Nanobody design against a helical site on Cmr5

The site on Cmr5, a CRISPR type III-B/RAMP module-associated protein from the Terrabacteria group, poses a mixed chemical problem. Its mostly helical surface puts aromatic and aliphatic side chains next to charged and polar ones, so a binder has to cover the former without stripping the latter of partners. The binder here is a nanobody (VHH). All structures and binding effects below come from computation, and none is an experimental result.

Target sequence: MASRQRTLEQERGNHAWQKVSDIQDKSFRTEYRALVRKLPSHIMLTGLGQTLAFLQAKAGSGSNEHHALERHLSEWVVQELTGKALKESGYSSLLLWILNAQRTTDDYRRATSETLAYVAWLKRFAEALIPENSL

Starting nanobody: QVQLVESGGGLVQAGGSLRLSCAASGFTALFVAIWWYRQAPGKEREWVAAINLNLGKTWYADSVKGRFTISRDNAKNTVYLQMNSLKPEDTAVYYCNVKLFDLDDPPRDYWGQGTQVTVSA

In silico complex, binder last:
Amino acid sequence: MASRQRTLEQERGNHAWQKVSDIQDKSFRTEYRALVRKLPSHIMLTGLGQTLAFLQAKAGSGSNEHHALERHLSEWVVQELTGKALKESGYSSLLLWILNAQRTTDDYRRATSETLAYVAWLKRFAEALIPENSL
Amino acid sequence: QVQLVESGGGLVQAGGSLRLSCAASGFTALFVAIWWYRQAPGKEREWVAAINLNLGKTWYADSVKGRFTISRDNAKNTVYLQMNSLKPEDTAVYYCNVKLFDLDDPPRDYWGQGTQVTVSA
């Protein structure tokens, strides 16, 4: 049988799994679940830049679901686009990366595609690992 | 076909211990989690403990932290729930649940038949 190599999809999933698992202990876990379920539509309707700005504005300076999701996206996506961990990339967020004047249309498209692929795993794991309130 | 078989339930005095087993087979997925749930008479089903089989990470409901430990046998498709310092409030049917995640399918979950745990005062 041919051997398999780890794939980008497995790496996305591993990162998303860790982040959603960390949310299970947070008071805002239900809100995070709801937010991540809406995010793909928000990106598709308003674009990545508007979506990231929305998350940052709603996060404010607090510890909440908007902040957590913004951090999860920035950490993974900037790493994939730059090959460097977020803190070593020269950018503090994905929003700042896409707003850089040197970004091309292709850069924006790649950032959007990667964000959507990663959010798909966050959504899958949030729906399964963060239970709705008892019914 | 996915199969989940719980075992190890029974009657035990308060303060005692039991070890539940969940034998899980018949699945392939990129990510697999095993959950233990319980349901007492007249109450809704509640989660108790879970393990991510890919990462080995475990987590517990507050009501059982420090008393229950979830583990697995590295060589087998079996997950264990070690229940120590049992209380009458732990009386319930305990269910094993497998959550499967893949690229092309929606998340799927499967339930075992349950095993009764009764803790006498």

Residues are numbered sequentially along each chain, not by an antibody scheme. At each step a script makes replacements in the reference, meaning the best design so far, and the variant is compared with it.

1. The replacements are A to Y at position 33 in CDR1 and L to Y at position 55 in CDR2. The starting design has no reliable placement on the target, so neither old residue has assignable contacts. The variant is predicted to bind more weakly and is dropped. Its placement is also uncertain, leaving no contacts to explain the result.

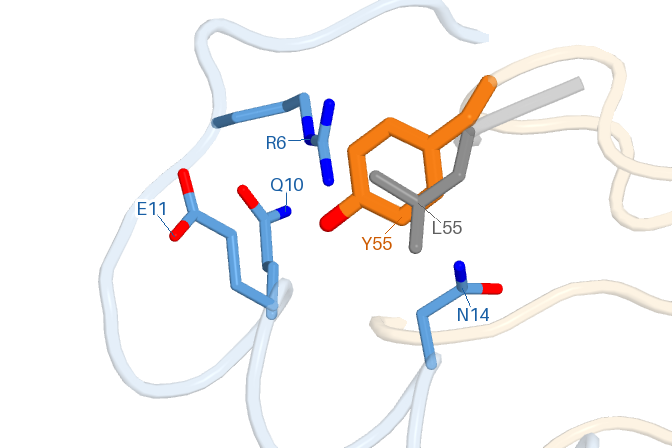
L to Y at position 55 near target R6, Q10, E11 and N14, with the old binder overlaid on the new pose, the old side chain gray, the new one orange and target residues blue. The close-ups each come from a single predicted structure, whose polar contacts are dashed; some don't hold up in repeat predictions, and the text doesn't count them.

2. This step changes L to V at position 103 in CDR3, again with no dependable contacts for the old residue. Predicted affinity increases, and the variant becomes the reference. The nanobody now takes a defined position, with its V103 against target E9. The shorter, branched side chain may fit better there or restrain the loop.

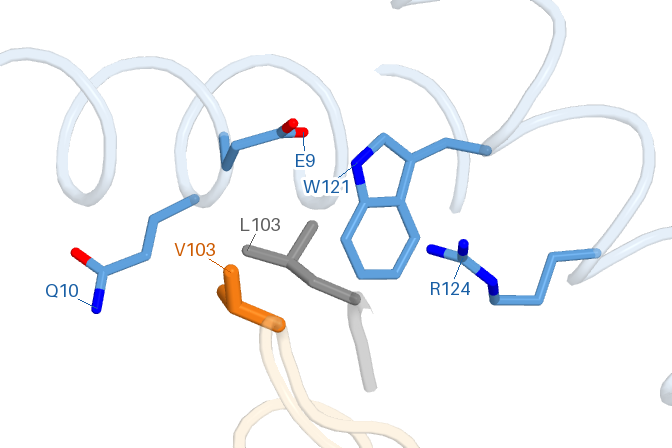
L to V at position 103, with target E9, Q10, W121 and R124.

3. CDR1 receives F to Y at position 31 and A to P at position 33. Binder F31 nestles among target G13, N14, W17, W121 and F125, while binder A33 rests on target W17. Predicted affinity is much lower, so the reference stays. The variant cannot be placed with confidence. A hydroxyl may be hard to bury among those rings, and proline may distort the backbone, but the effects cannot be separated.

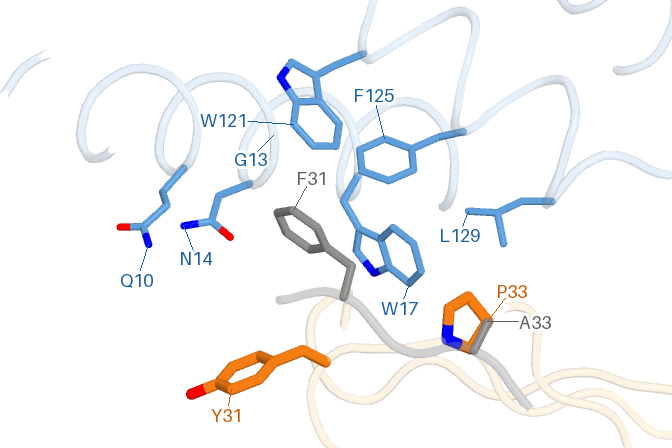
F to Y at position 31 and A to P at position 33, overlaid on the earlier pose, with target G13, N14, W17, W121 and F125.

4. The replacements are V to T at position 32 and A to V at position 33 in CDR1, with D to G at position 102 in CDR3. Binder V32 grazes target W17, binder A33 lies against that ring, and binder D102 only just reaches target W121. The combination is expected to hurt badly and is discarded. No reliable complex emerges, so contacts cannot show which replacement is responsible.

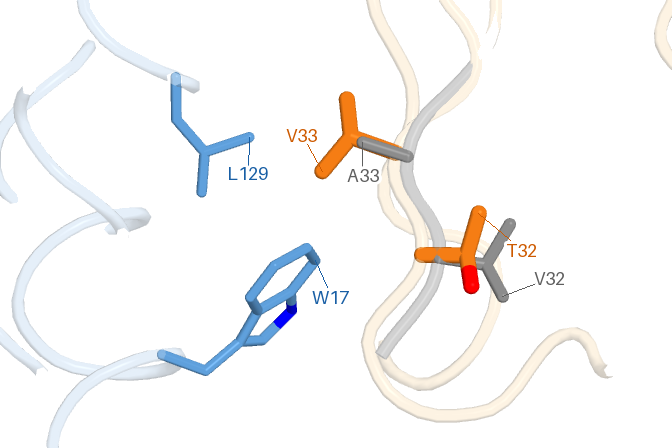
V to T at position 32 and A to V at position 33, overlaid on the earlier pose, with target W17 and L129.

5. This step pairs V to K at position 32 with K to V at position 99 in CDR3. The old residues make marginal contact with target W17 and A128, respectively. The variant is predicted to bind far more weakly, and neither replacement is kept. Its binding mode is unresolved. With so little direct contact at stake, moving the positive charge may instead disturb the shape of the loops.

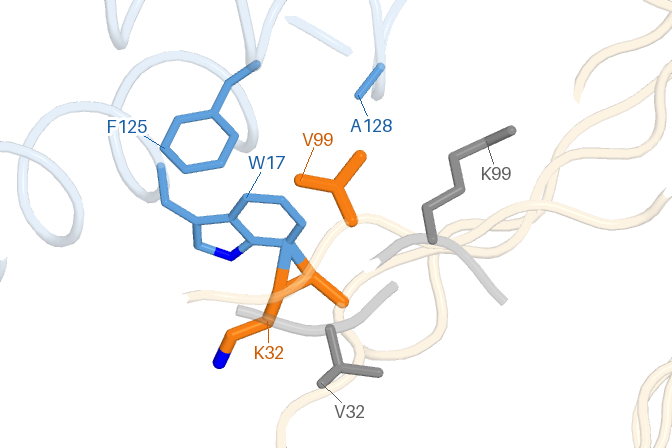
V to K at position 32 and K to V at position 99, with target W17, F125 and A128.

6. V to T at position 32 now comes alone, replacing the valine that brushes target W17. Predicted affinity decreases, and the reference is unchanged. The model again gives no dependable placement. Threonine has nearly the shape of valine but trades a methyl for a hydroxyl, which suggests that polarity here carries a cost, at least in this version of the nanobody.

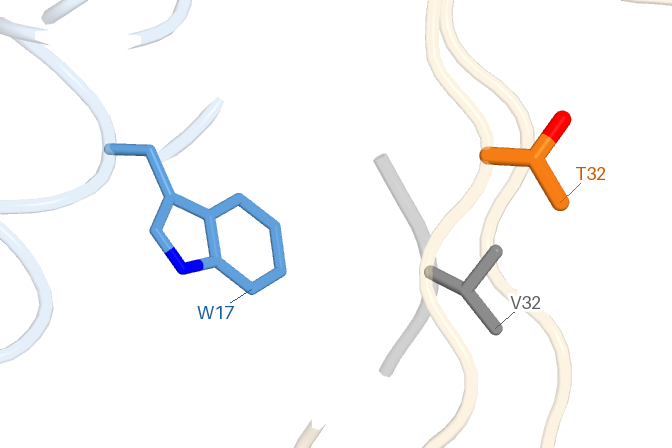
V to T at position 32, with target W17.

7. The replacements are A to E at position 33, T to I at position 58 in CDR2, and V to I at position 103. Binder A33 and V103 touch target W17 and E9, respectively, while binder T58 has no lasting target contact. Predicted affinity falls sharply, and the set is dropped. The new contacts cannot be established. A carboxylate pressed against the tryptophan is a plausible cause, though this step does not isolate it.

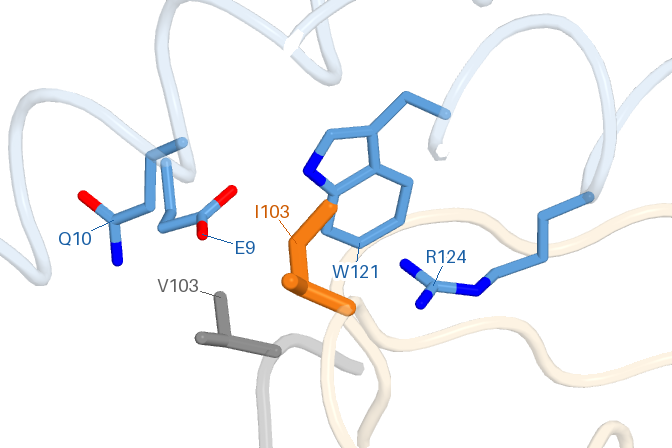
V to I at position 103, overlaid on the earlier pose, with target E9, Q10, W121 and R124.

8. This step combines V to I at position 32 with F to W at position 101 and V to S at position 103, both in CDR3. Binder F101 lies against target W17, R124, F125 and A128. Binder V32 skims target W17, and binder V103 meets target E9. The variant is predicted to bind much more weakly and is set aside. It has no well-defined position on Cmr5. Tryptophan may be too large for the space that phenylalanine fills, although either other replacement could contribute.

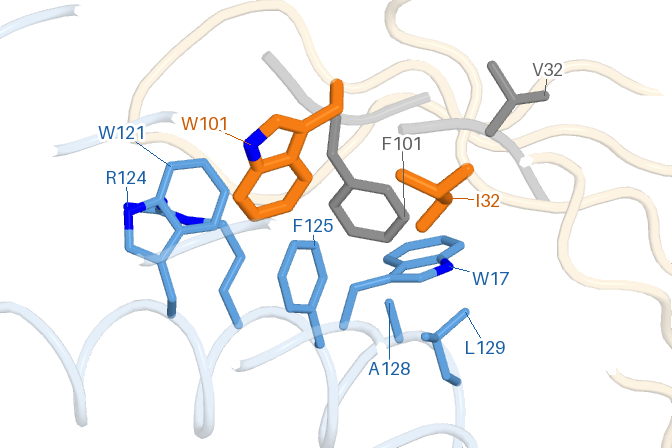
F to W at position 101 and V to I at position 32, overlaid on the earlier pose, with target W17, R124, F125 and A128.

9. CDR2 receives L to Q at position 55 and W to G at position 59. Binder L55 covers target W17 and Q18, and binder W59 both touches and hydrogen-bonds to target Q24. The pair is expected to hurt, so the reference stands. The resulting complex is too uncertain to interpret. Loss of nonpolar cover at position 55, loss of the ring at position 59, or both could account for the decrease.

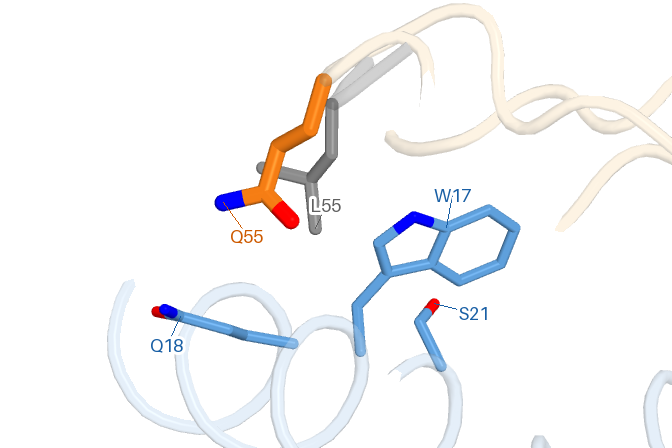
L to Q at position 55, overlaid on the earlier pose, with target W17, Q18 and S21.

10. CDR3 receives D to G at position 102 and P to D at position 107. The old residues make only glancing contact, with target W121 and R124 respectively. Predicted affinity is higher, and both replacements enter the reference. The backbone of binder G102 now hydrogen-bonds to target R124, while binder D107 lies against the same arginine and forms a salt bridge with it. Binder D104 also gains a salt bridge to target R6. Glycine probably lets the loop turn its backbone toward the arginine, whose charge the new aspartate complements.

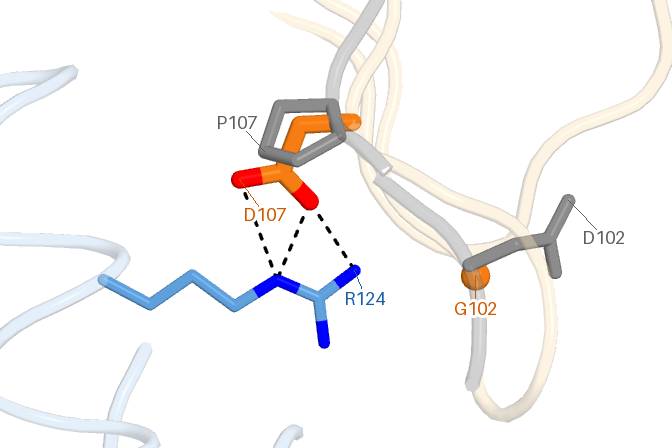
D to G at position 102 and P to D at position 107, with target R124.

11. The only replacement is L to H at position 55, where leucine contacts target W17 and Q18. Predicted affinity decreases greatly, and leucine stays. The variant has no trustworthy placement. A flat, polar imidazole seems a poor substitute for an aliphatic side chain that shields the target tryptophan from water.

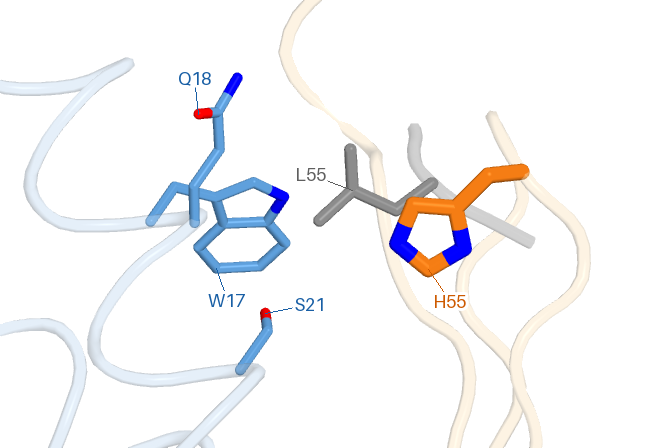
L to H at position 55, overlaid on the earlier pose, with target W17, Q18 and S21.

12. This step changes W to H at position 59, whose ring leans on target Q24 in the current reference. The variant is predicted to bind more tightly and is carried forward. Binder H59 keeps that contact and hydrogen-bonds to target Q24 and D25. Binder N52 also gains a hydrogen bond to target Q24 and loses one to target W17. A smaller ring that can donate and accept hydrogen bonds appears to suit this polar end of the helix.

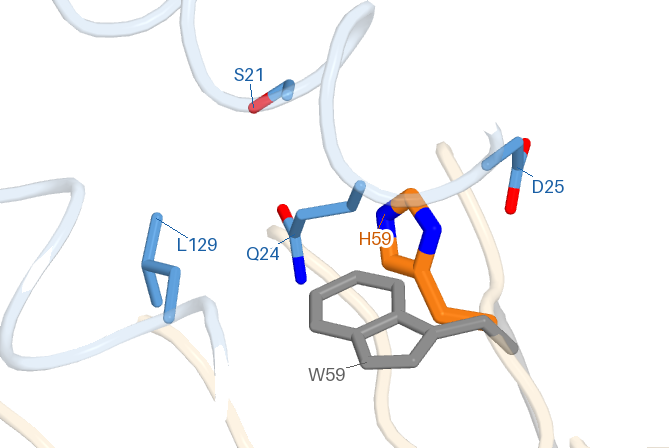
W to H at position 59, with target S21, Q24, D25 and L129.

13. The replacement is G to D at position 102, restoring the starting residue where the glycine backbone bonds to target R124. It is expected to hurt substantially, and glycine is retained. Binder D102 makes no consistent target contact, and a new contact between binder W35 and target A128 does not compensate. Since binder D107 is still present, glycine matters in its own right here, probably by permitting a backbone shape that aspartate disfavors.

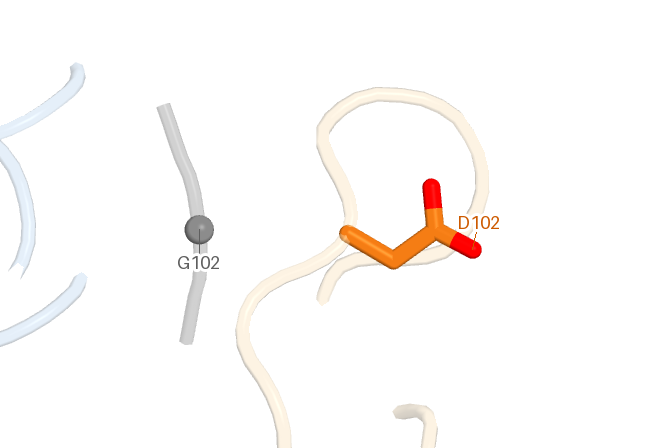
G to D at position 102, with the old binder overlaid on the new pose and no target residue near enough to draw.

14. This step changes L to T at position 55, replacing the side chain that sits against target W17 and Q18. Predicted affinity is far lower, so the reference holds. No clear binding mode remains. Threonine is shorter and more polar than leucine. Every replacement tried here so far adds a polar group, consistent with a need for nonpolar cover, though only histidine and threonine are tested alone.

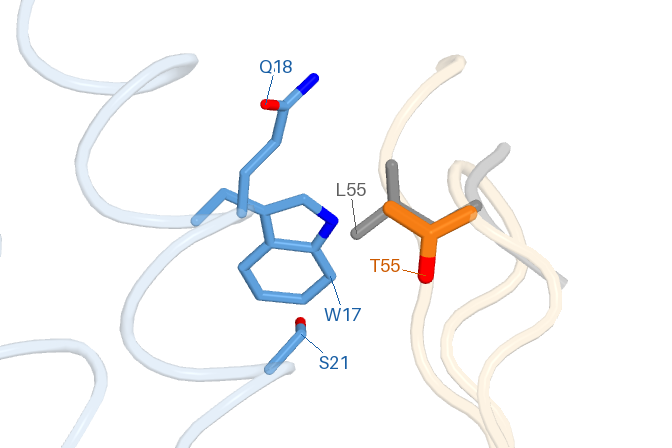
L to T at position 55, overlaid on the earlier pose, with target W17, Q18 and S21.

15. The replacements are V to T at position 32, A to V at position 33, and N to W at position 52 in CDR2. Binder A33 and N52 rest on target W17, which binder V32 only grazes, and the asparagine hydrogen-bonds to target S21 and Q24. Predicted affinity increases, and all three are kept. Binder W52 spreads across target W17, V20, S21 and L129, binder V33 touches target W17 and L129, and binder T32 remains marginal. Binder K99 and F101 also reach target L129, while binder H59 loses its hydrogen bond to target Q24. Broader nonpolar burial probably outweighs the lost hydrogen bonds. The same CDR1 replacements accompany a predicted loss in step 4, so their surroundings may matter, and no single replacement can be credited.

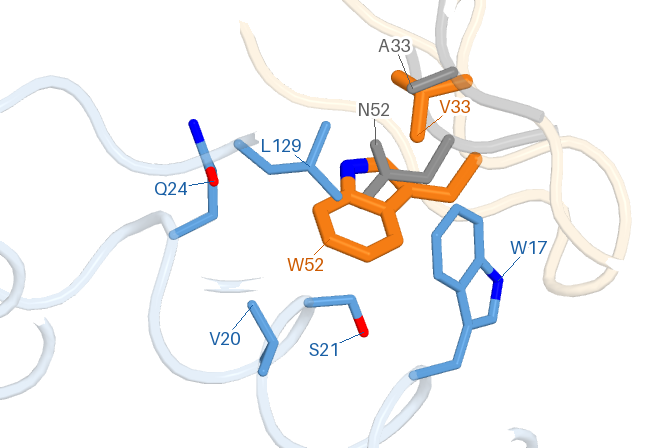
N to W at position 52 and A to V at position 33, with target W17, V20, S21, Q24 and L129.

The design from step 15 is the best overall and is predicted to bind much more tightly than the start, with a confidently modelled interface. Its new residues are T32, V33, W52, H59, G102, V103 and D107.

Final nanobody: QVQLVESGGGLVQAGGSLRLSCAASGFTALFTVIWWYRQAPGKEREWVAAIWLNLGKTHYADSVKGRFTISRDNAKNTVYLQMNSLKPEDTAVYYCNVKLFGVDDPDRDYWGQGTQVTVSA

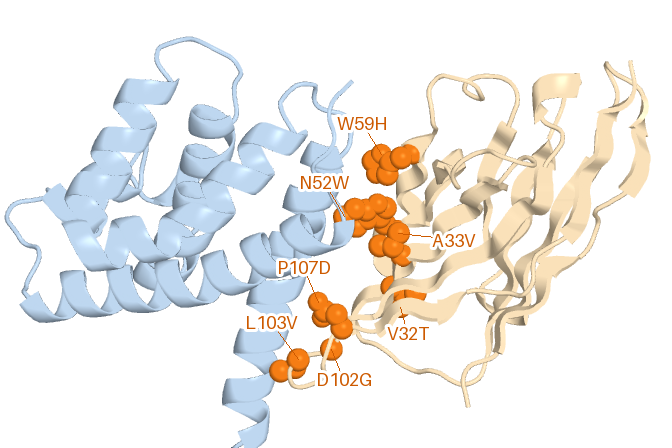
The final complex, with the target pale blue, the binder pale orange and side chains that differ from the start as orange spheres.

The predictions favor a nonpolar center over target W17, F125 and L129, built from binder aromatics F31, W52 and F101 and aliphatics V33 and L55. Around it they favor complementary polar groups: binder H59 at target Q24 and D25, binder K57 opposite target D22, and binder D107 with the backbones of G102 and D105 at target R124. Valine is preferred to leucine at binder position 103, beside target E9. The clearest things to avoid are a polar residue at binder position 55 and aspartate in place of G102. Enlarging binder F31 or F101, or putting proline or a charge at position 33, also looks unfavorable, but that evidence comes only from combined replacements.